Designing a nanobody against a Fulvivirga YfiR family protein

A helical lysine, with a tyrosine beside it, marks this site on a YfiR family protein from Fulvivirga. The binder is a 118-residue nanobody. Every structure and outcome here is a computed prediction, with no laboratory measurement behind it.

Target sequence: MNRRCKYVLAFTILLLAQHHVRAQESSYNELQAIYIYNFAKYTSWPQQFDTFTIAIFDDAEMHKVISQKLADKTIKGKPIDVKLIYSVTEADGHQLIYLNNKHSRTLTEVLNNYRQQNILIVTENDLIKKGAMISFLVIGNKLRFKINPAALKDKELTASEGLLSLALN

Starting nanobody: QVQLVESGGGLVQPGGSLRLSCVASGFTLRDADMNWFRQAPGKEREFVAGVLKFGGETYYADSVKGRFTVSRDDAKNTVYLQMNSLKPEDTGVYYCKRDGNFRSSDLWGQGTQVTVSS

Folding the sequences together gives this model.
Amino acid sequence: MNRRCKYVLAFTILLLAQHHVRAQESSYNELQAIYIYNFAKYTSWPQQFDTFTIAIFDDAEMHKVISQKLADKTIKGKPIDVKLIYSVTEADGHQLIYLNNKHSRTLTEVLNNYRQQNILIVTENDLIKKGAMISFLVIGNKLRFKINPAALKDKELTASEGLLSLALN
Amino acid sequence: QVQLVESGGGLVQPGGSLRLSCVASGFTLRDADMNWFRQAPGKEREFVAGVLKFGGETYYADSVKGRFTVSRDDAKNTVYLQMNSLKPEDTGVYYCKRDGNFRSSDLWGQGTQVTVSS
Repeated sequence: MNRRCKYVLAFTILLLAQHHVRAQESSYNELQAIYIYNFAKYTSWPQQFDTFTIAIFDDAEMHKVISQKLADKTIKGKPIDVKLIYSVTEADGHQLIYLNNKHSRTLTEVLNNYRQQNILIVTENDLIKKGAMISFLVIGNKLRFKINPAALKDKELTASEGLLSLALN
Repeated sequence: QVQLVESGGGLVQPGGSLRLSCVASGFTLRDADMNWFRQAPGKEREFVAGVLKFGGETYYADSVKGRFTVSRDDAKNTVYLQMNSLKPEDTGVYYCKRDGNFRSSDLWGQGTQVTVSS
């Protein structure tokens, strides 16, 4: 076996590993998109909206995944608009904001800017104790979530009994 | 085998009332989110009202809000649409729909005719 065969094999393994990582990340983001849709569907806002607007903070890949997954969907009979934002103030008037694991530190800014607004704050990391309303986490290779009912109530949001029963809390 | 059957349509005068029923067969209603749609002559099918599983939140098109009430009776596997203060603009075929999910398509009933005419 010559040295060229060893390098070709190693390079092929690296390419396969890269494809495997991208496929796992895409599937994981799709699961989050499905959950986010269900959080939106089974949470109640006190004010009527003409469009259900979802703010995705500085995550172009998640914005693409959610937009594609929800393209044929409505929330409570209303169209869904998925916005990619780069500043917290851009979520004004939005019903839901998503913060991925790279932007967990942005949660405080969101809480400060939207103290009296009916916005559902969803985080990829477990930030329930820091004021997130719904947070993802992984247990036993399964995607799960926690809900903070006090944080929901503070924003005049109500999660359905069924949604609460599925949360780890 | 899996089907939705609407009933209760008919001819009614403006200002009148009708109650539509949608009986589900072949699946458990408790596990489903349900809607009513309608189609007027020469128009596309439009959303009217919906009722969710998990506590039964209801929601309505702006054109029927305050006049129509959607409800569900999971024990009878039946969804209802109470239509009050009917207008000629409410004329159309009313369809019951079970929402699909990311792995299954929507299920539609055959429809029931509602005609509001003086």

Numbering runs sequentially along each chain, without an antibody scheme, and all mutations are in the binder. Initially, binder Asp33 in CDR1 and Asp99 in CDR3 form salt bridges with that lysine, the target's Lys41, while CDR2 rests against target Tyr42 and Lys76. This design is the first running best.

Problem: Is p.Tyr59Met/p.Phe102Met predicted to bind less or more avidly than the running best?

Solution: Far less avidly, with no reliable pose. Binder Tyr59 in CDR2 lies against target Lys76 and Gly77, and Phe102 in CDR3 against target Ile34, Tyr37, Lys69 and Lys73. Flexible methionines may replace these flat rings poorly, though either mutation could be responsible.

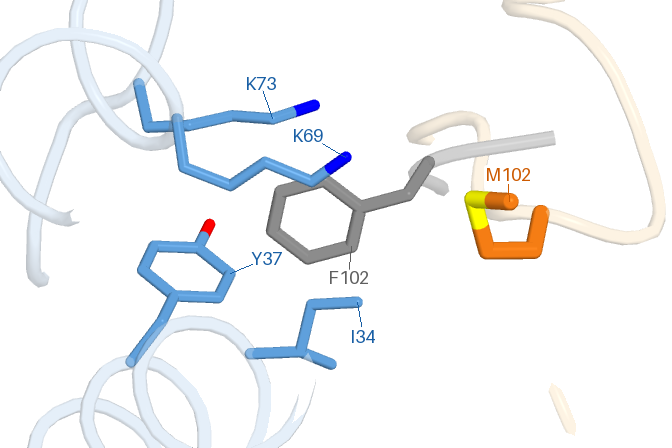
Here p.Phe102Met is overlaid on the earlier pose, with the old side chain gray, the new one orange, and target Ile34, Tyr37, Lys69 and Lys73 blue. Dashes in these pictures mark polar contacts in a single prediction; some don't hold up in repeat predictions, and the text doesn't count them.

Problem: Would p.Tyr59Arg/p.Phe102Tyr be expected to bind less well than the running best?

Solution: Yes, far less well, and its placement is uncertain. Arginine could bring positive charge near target Lys76, while tyrosine adds a hydroxyl that may be hard to accommodate where the binder's Phe102 packs.

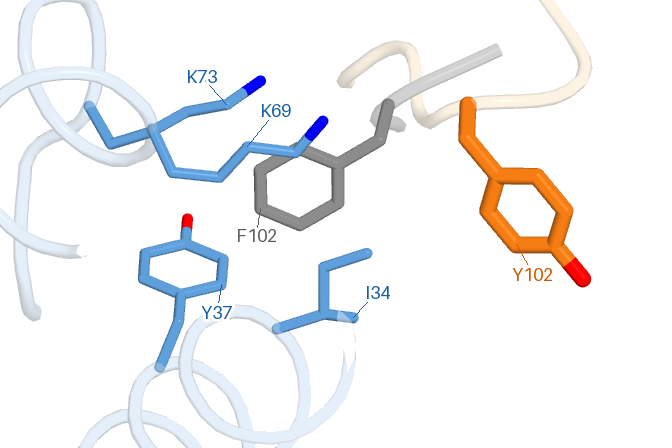
The mutation p.Phe102Tyr is overlaid on the earlier pose beside target Ile34, Tyr37, Lys69 and Lys73.

Problem: Does p.Phe54Met/p.Asp99Arg lose or gain predicted affinity relative to the running best?

Solution: It loses heavily, and no dependable pose emerges. Binder Phe54 in CDR2 covers target Tyr42, Gly162 and Leu166, and Asp99 pairs with target Lys41. Removing the ring and turning an attraction into a likely repulsion could both hurt.

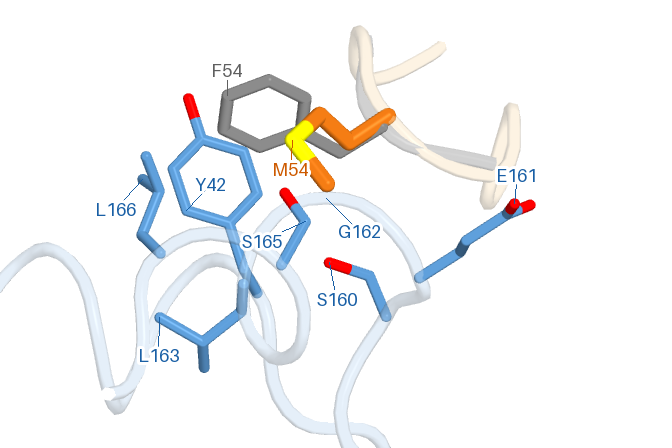
The mutation p.Phe54Met is overlaid on the earlier pose near target Tyr42, Gly162 and Leu166.

Problem: Should p.Asp33Lys/p.Leu52Phe bind less or more avidly in the model?

Solution: Far less avidly, without a trustworthy pose. Binder Asp33 makes a salt bridge to target Lys41 and a hydrogen bond to Tyr42, and Leu52 in CDR2 packs against both. Lysine reverses the charge, and phenylalanine may crowd the same spot.

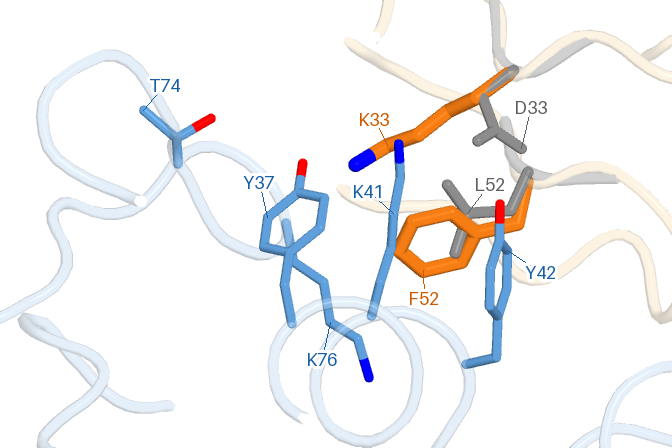
The mutations p.Asp33Lys/p.Leu52Phe are overlaid on the earlier pose around target Lys41 and Tyr42.

Problem: Would p.Asp33Tyr/p.Asn101His/p.Phe102Tyr be predicted to bind less well?

Solution: Yes, much less well, with its position unresolved. Binder Asn101 in CDR3 only grazes target Lys73, so the likelier costs are removing the acid that pairs with target Lys41 and adding a hydroxyl to the binder's Phe102 ring.

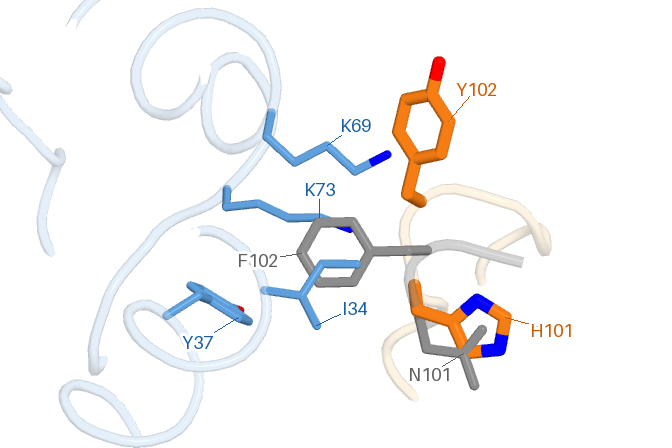
The mutations p.Asn101His/p.Phe102Tyr are overlaid on the earlier pose near target Ile34, Tyr37 and Lys73.

Problem: Does p.Phe54Tyr/p.Gly100Pro/p.Phe102Leu lose or gain computed affinity?

Solution: It loses a great deal, leaving no credible pose. Both of the binder's packing phenylalanines change at once. Its Gly100 merely brushes target Lys73, but proline could restrict the CDR3 backbone.

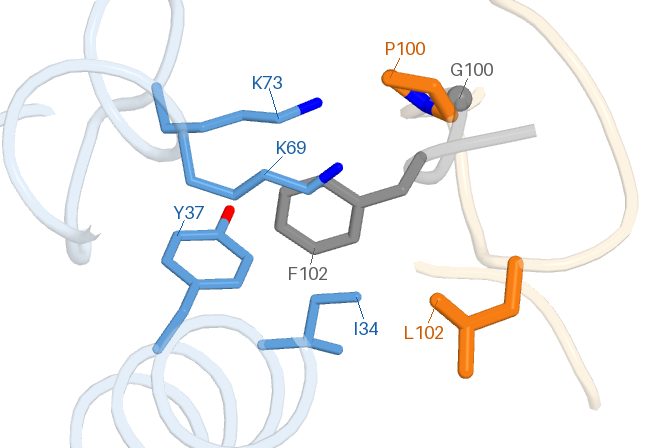
The mutations p.Gly100Pro/p.Phe102Leu are overlaid on the earlier pose near target Ile34, Tyr37 and Lys73.

Problem: Is p.Gly100Gln/p.Ser105Gly expected to bind less or more avidly?

Solution: More avidly, and it becomes the running best. Where glycine scarcely reached the target, binder Gln100 packs against target Ile34 and Lys73 and makes a backbone hydrogen bond to Lys41. Position 105, also in CDR3, has no lasting contact either way.

The pose moves too. Binder Tyr59 and Asp99 gain hydrogen bonds to target Lys76 and Tyr37, respectively, although binder Lys97 approaches the like charge of target Lys73. Binder Lys53 stops packing on target Tyr42, and binder Glu57 loses its hydrogen bond to target Ser44 and its packing on Lys76. The glutamine's reach plausibly helps, but Gly105 may also reshape the loop.

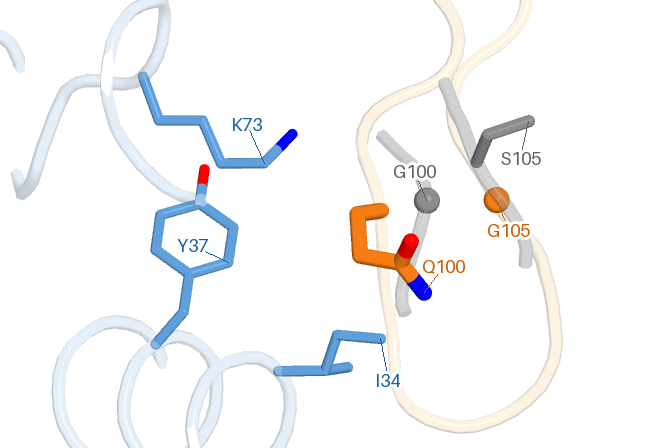
For p.Gly100Gln/p.Ser105Gly, the earlier binder is overlaid on the variant's pose beside target Ile34, Tyr37 and Lys73.

Problem: Would p.Leu29Ile/p.Tyr59Phe bind less well in the model?

Solution: No, it is predicted to bind better, and both mutations carry forward. Binder Phe59 gives up the hydrogen bond to target Lys76 but keeps the packing, so the hydroxyl seems dispensable. Position 29 in CDR1 makes no steady contact before or after, and the contacts leave the gain unexplained.

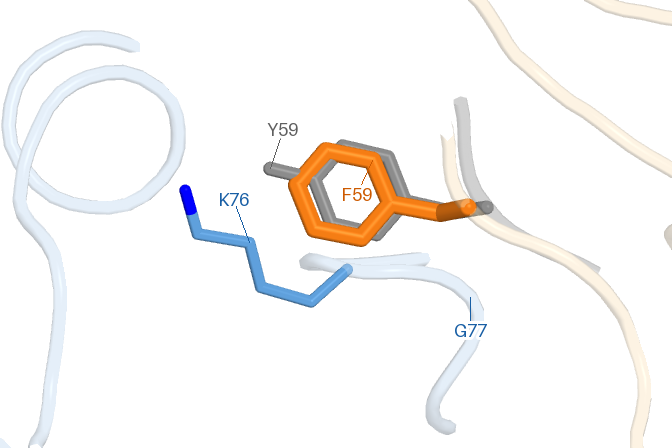
The mutation p.Tyr59Phe is shown beside target Lys76 and Gly77.

Problem: Does p.Phe54Trp/p.Phe102His/p.Asp106Asn lose or gain predicted affinity?

Solution: It loses sharply, with no convincing pose. In the running best, binder Phe102 now occupies a largely hydrophobic pocket of target Tyr35, Asn38, Phe39, Tyr42, Phe145, Leu163 and Leu166, where polar histidine probably fits poorly. Tryptophan adds bulk by target Tyr42 and Gly162, and asparagine removes the CDR3 charge that pairs with target Lys73.

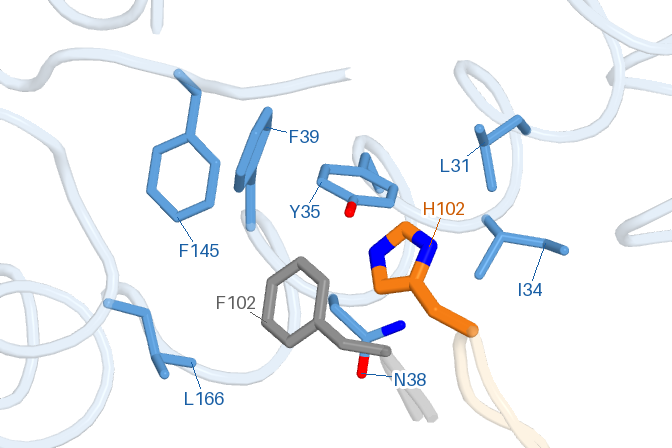
The mutation p.Phe102His is overlaid on the earlier pose among target Tyr35, Asn38, Phe39, Phe145 and Leu166.

Problem: Is p.Phe54Ile/p.Phe59Glu/p.Gln100Glu predicted to bind less or more avidly?

Solution: Less avidly. Binder Ile54 keeps contact with target Gly162 but loses Tyr42. Binder Glu59 still packs on target Lys76 and adds hydrogen bonding to the backbone there and at Gly77. Binder Glu100 trades packing on target Tyr37 and Lys73 for salt bridges to Lys69 and Lys73. The new polar contacts may not repay the lost packing and the cost of stripping water from charges.

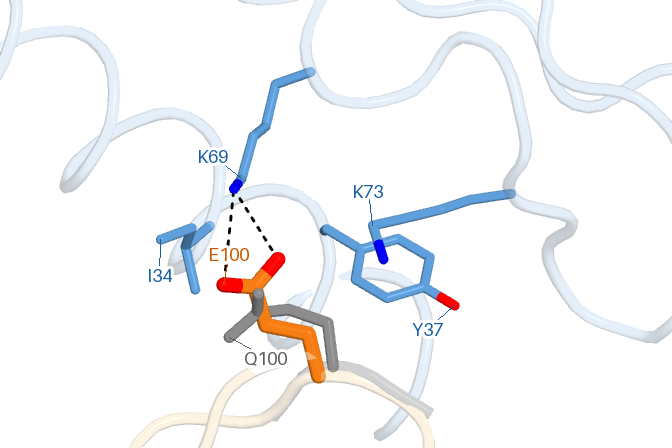
The mutation p.Gln100Glu is shown with target Ile34, Tyr37, Lys69 and Lys73.

Problem: Would p.Thr58Ile/p.Phe59Ile/p.Arg103Glu be expected to bind less well?

Solution: No, better, so all three enter the running best. Binder Ile59 packs on target Lys76 as phenylalanine did, suggesting that no ring is needed. Positions 58 in CDR2 and 103 in CDR3 remain without steady contacts. Binder framework Lys65 no longer sits near target Lys78, which may ease repulsion, and the added negative charge may suit this lysine-rich site.

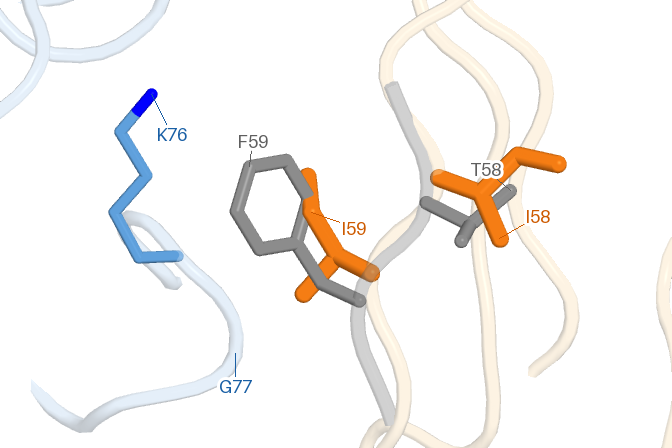
The mutations p.Thr58Ile/p.Phe59Ile are shown near target Lys76 and Gly77.

Problem: Does p.Lys97Arg/p.Phe102Trp lose or gain modelled affinity?

Solution: It loses affinity. Binder Arg97 in CDR3 keeps a positive charge near target Lys73. Binder Trp102 retains most pocket contacts but misses target Phe39, perhaps because the larger ring seats less well.

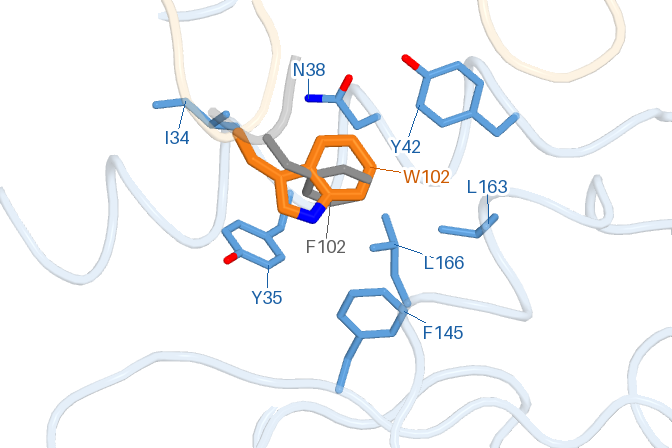
The mutation p.Phe102Trp is shown among target Tyr35, Asn38, Tyr42, Phe145, Leu163 and Leu166.

Problem: Should p.Asn101Asp/p.Asp106His bind less or more avidly in the model?

Solution: Less avidly. Binder His106 only grazes target Lys73, where aspartate formed a salt bridge, and binder Asp99 loses its own bridge to that lysine. Binder Asp101, like the asparagine, only skims target Ile34, Asn38 and Tyr42, so it apparently cannot compensate.

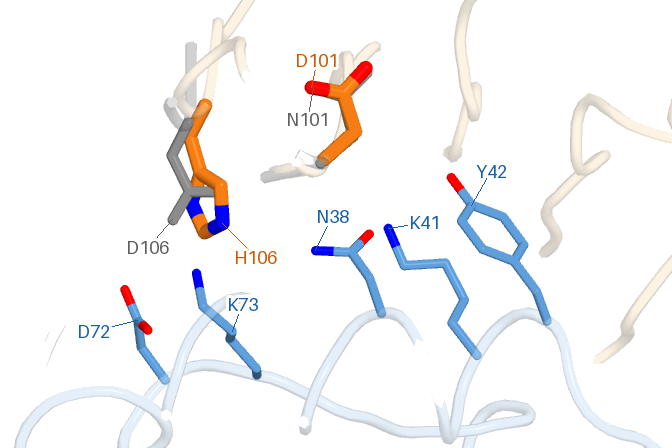
The mutations p.Asn101Asp/p.Asp106His are shown near target Asn38, Lys41, Tyr42 and Lys73.

Problem: Would p.Glu57Ser/p.Gln100Gly/p.Phe102Gly be predicted to bind less well?

Solution: Yes, far less well, and the pose becomes unreliable. Serine removes the CDR2 acid that pairs with target Lys76, and the glycines remove the side chains that pack on target Ile34 and Lys73 and fill the pocket. These losses probably compound.

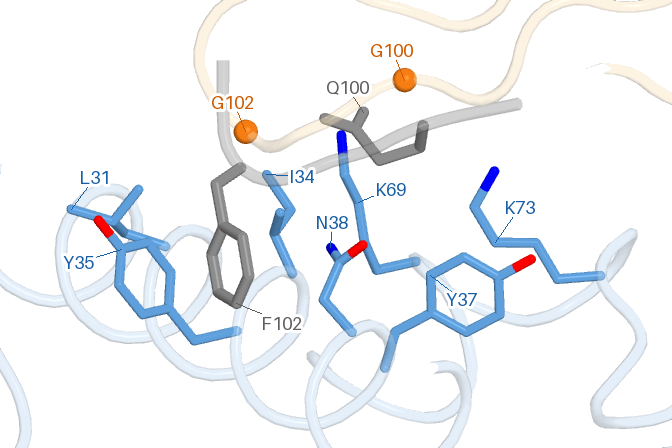
The mutations p.Gln100Gly/p.Phe102Gly are overlaid on the earlier pose near target Ile34, Tyr35, Asn38 and Lys73.

Problem: Does p.Lys53Leu/p.Ile59Tyr/p.Gln100Gly lose or gain computed affinity?

Solution: It loses affinity. Binder Leu53 in CDR2 packs on target Tyr42, which lysine only brushed, and binder Tyr59 still meets target Lys76. Binder Gly100 keeps the backbone hydrogen bond to target Lys41 but loses the packing on Ile34 and Lys73. That loss may explain the result, along with binder Lys65 returning near target Lys78.

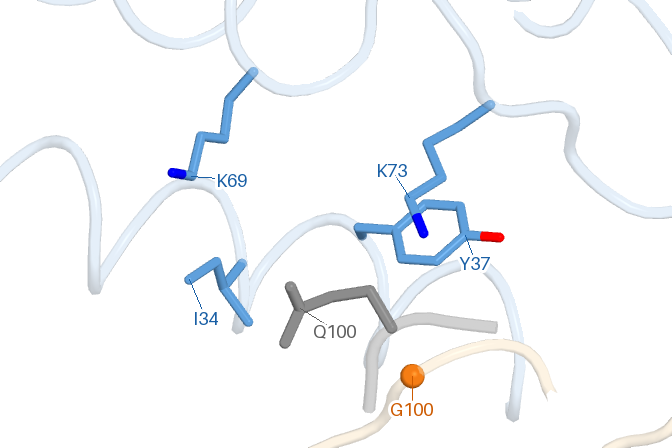
The mutation p.Gln100Gly is shown with target Ile34, Tyr37, Lys69 and Lys73.

The best design overall comes from trial 11 and carries p.Leu29Ile/p.Thr58Ile/p.Tyr59Ile/p.Gly100Gln/p.Arg103Glu/p.Ser105Gly. It is predicted to bind far better than the start, with a confidently modelled interface.

Final nanobody: QVQLVESGGGLVQPGGSLRLSCVASGFTIRDADMNWFRQAPGKEREFVAGVLKFGGEIIYADSVKGRFTVSRDDAKNTVYLQMNSLKPEDTGVYYCKRDQNFESGDLWGQGTQVTVSS

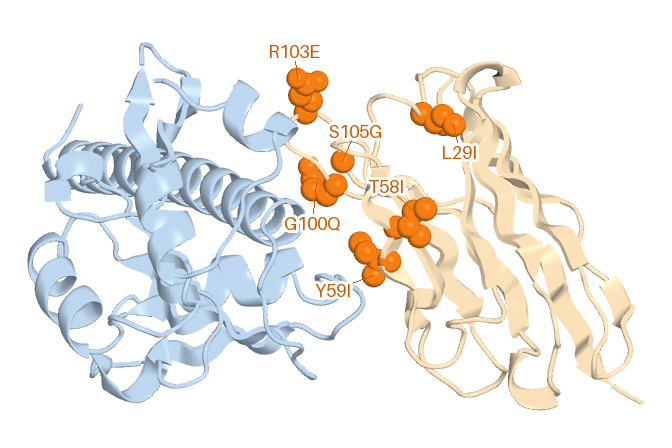
The final complex shows the target in pale blue, the binder in pale orange, and side chains that differ from the start as orange spheres.

The predictions favor a binder that pairs acids with the target's lysines: Asp33 and Asp99 with Lys41, Asp99 and Asp106 with Lys73, Glu57 with Lys76, and Asp62 with Lys78. They favor phenylalanine at binder position 102 in the hydrophobic pocket, and Leu52 and Phe54 against target Tyr42. Glutamine at binder position 100 supplies packing on target Ile34 and Lys73, while position 59 appears to need only a nonpolar side chain against target Lys76.

The predictions disfavor replacing either packing phenylalanine, removing or reversing the paired acids, and trading packing for extra charge. Because every trial combines mutations, these preferences remain inferences, with no single mutation's effect isolated.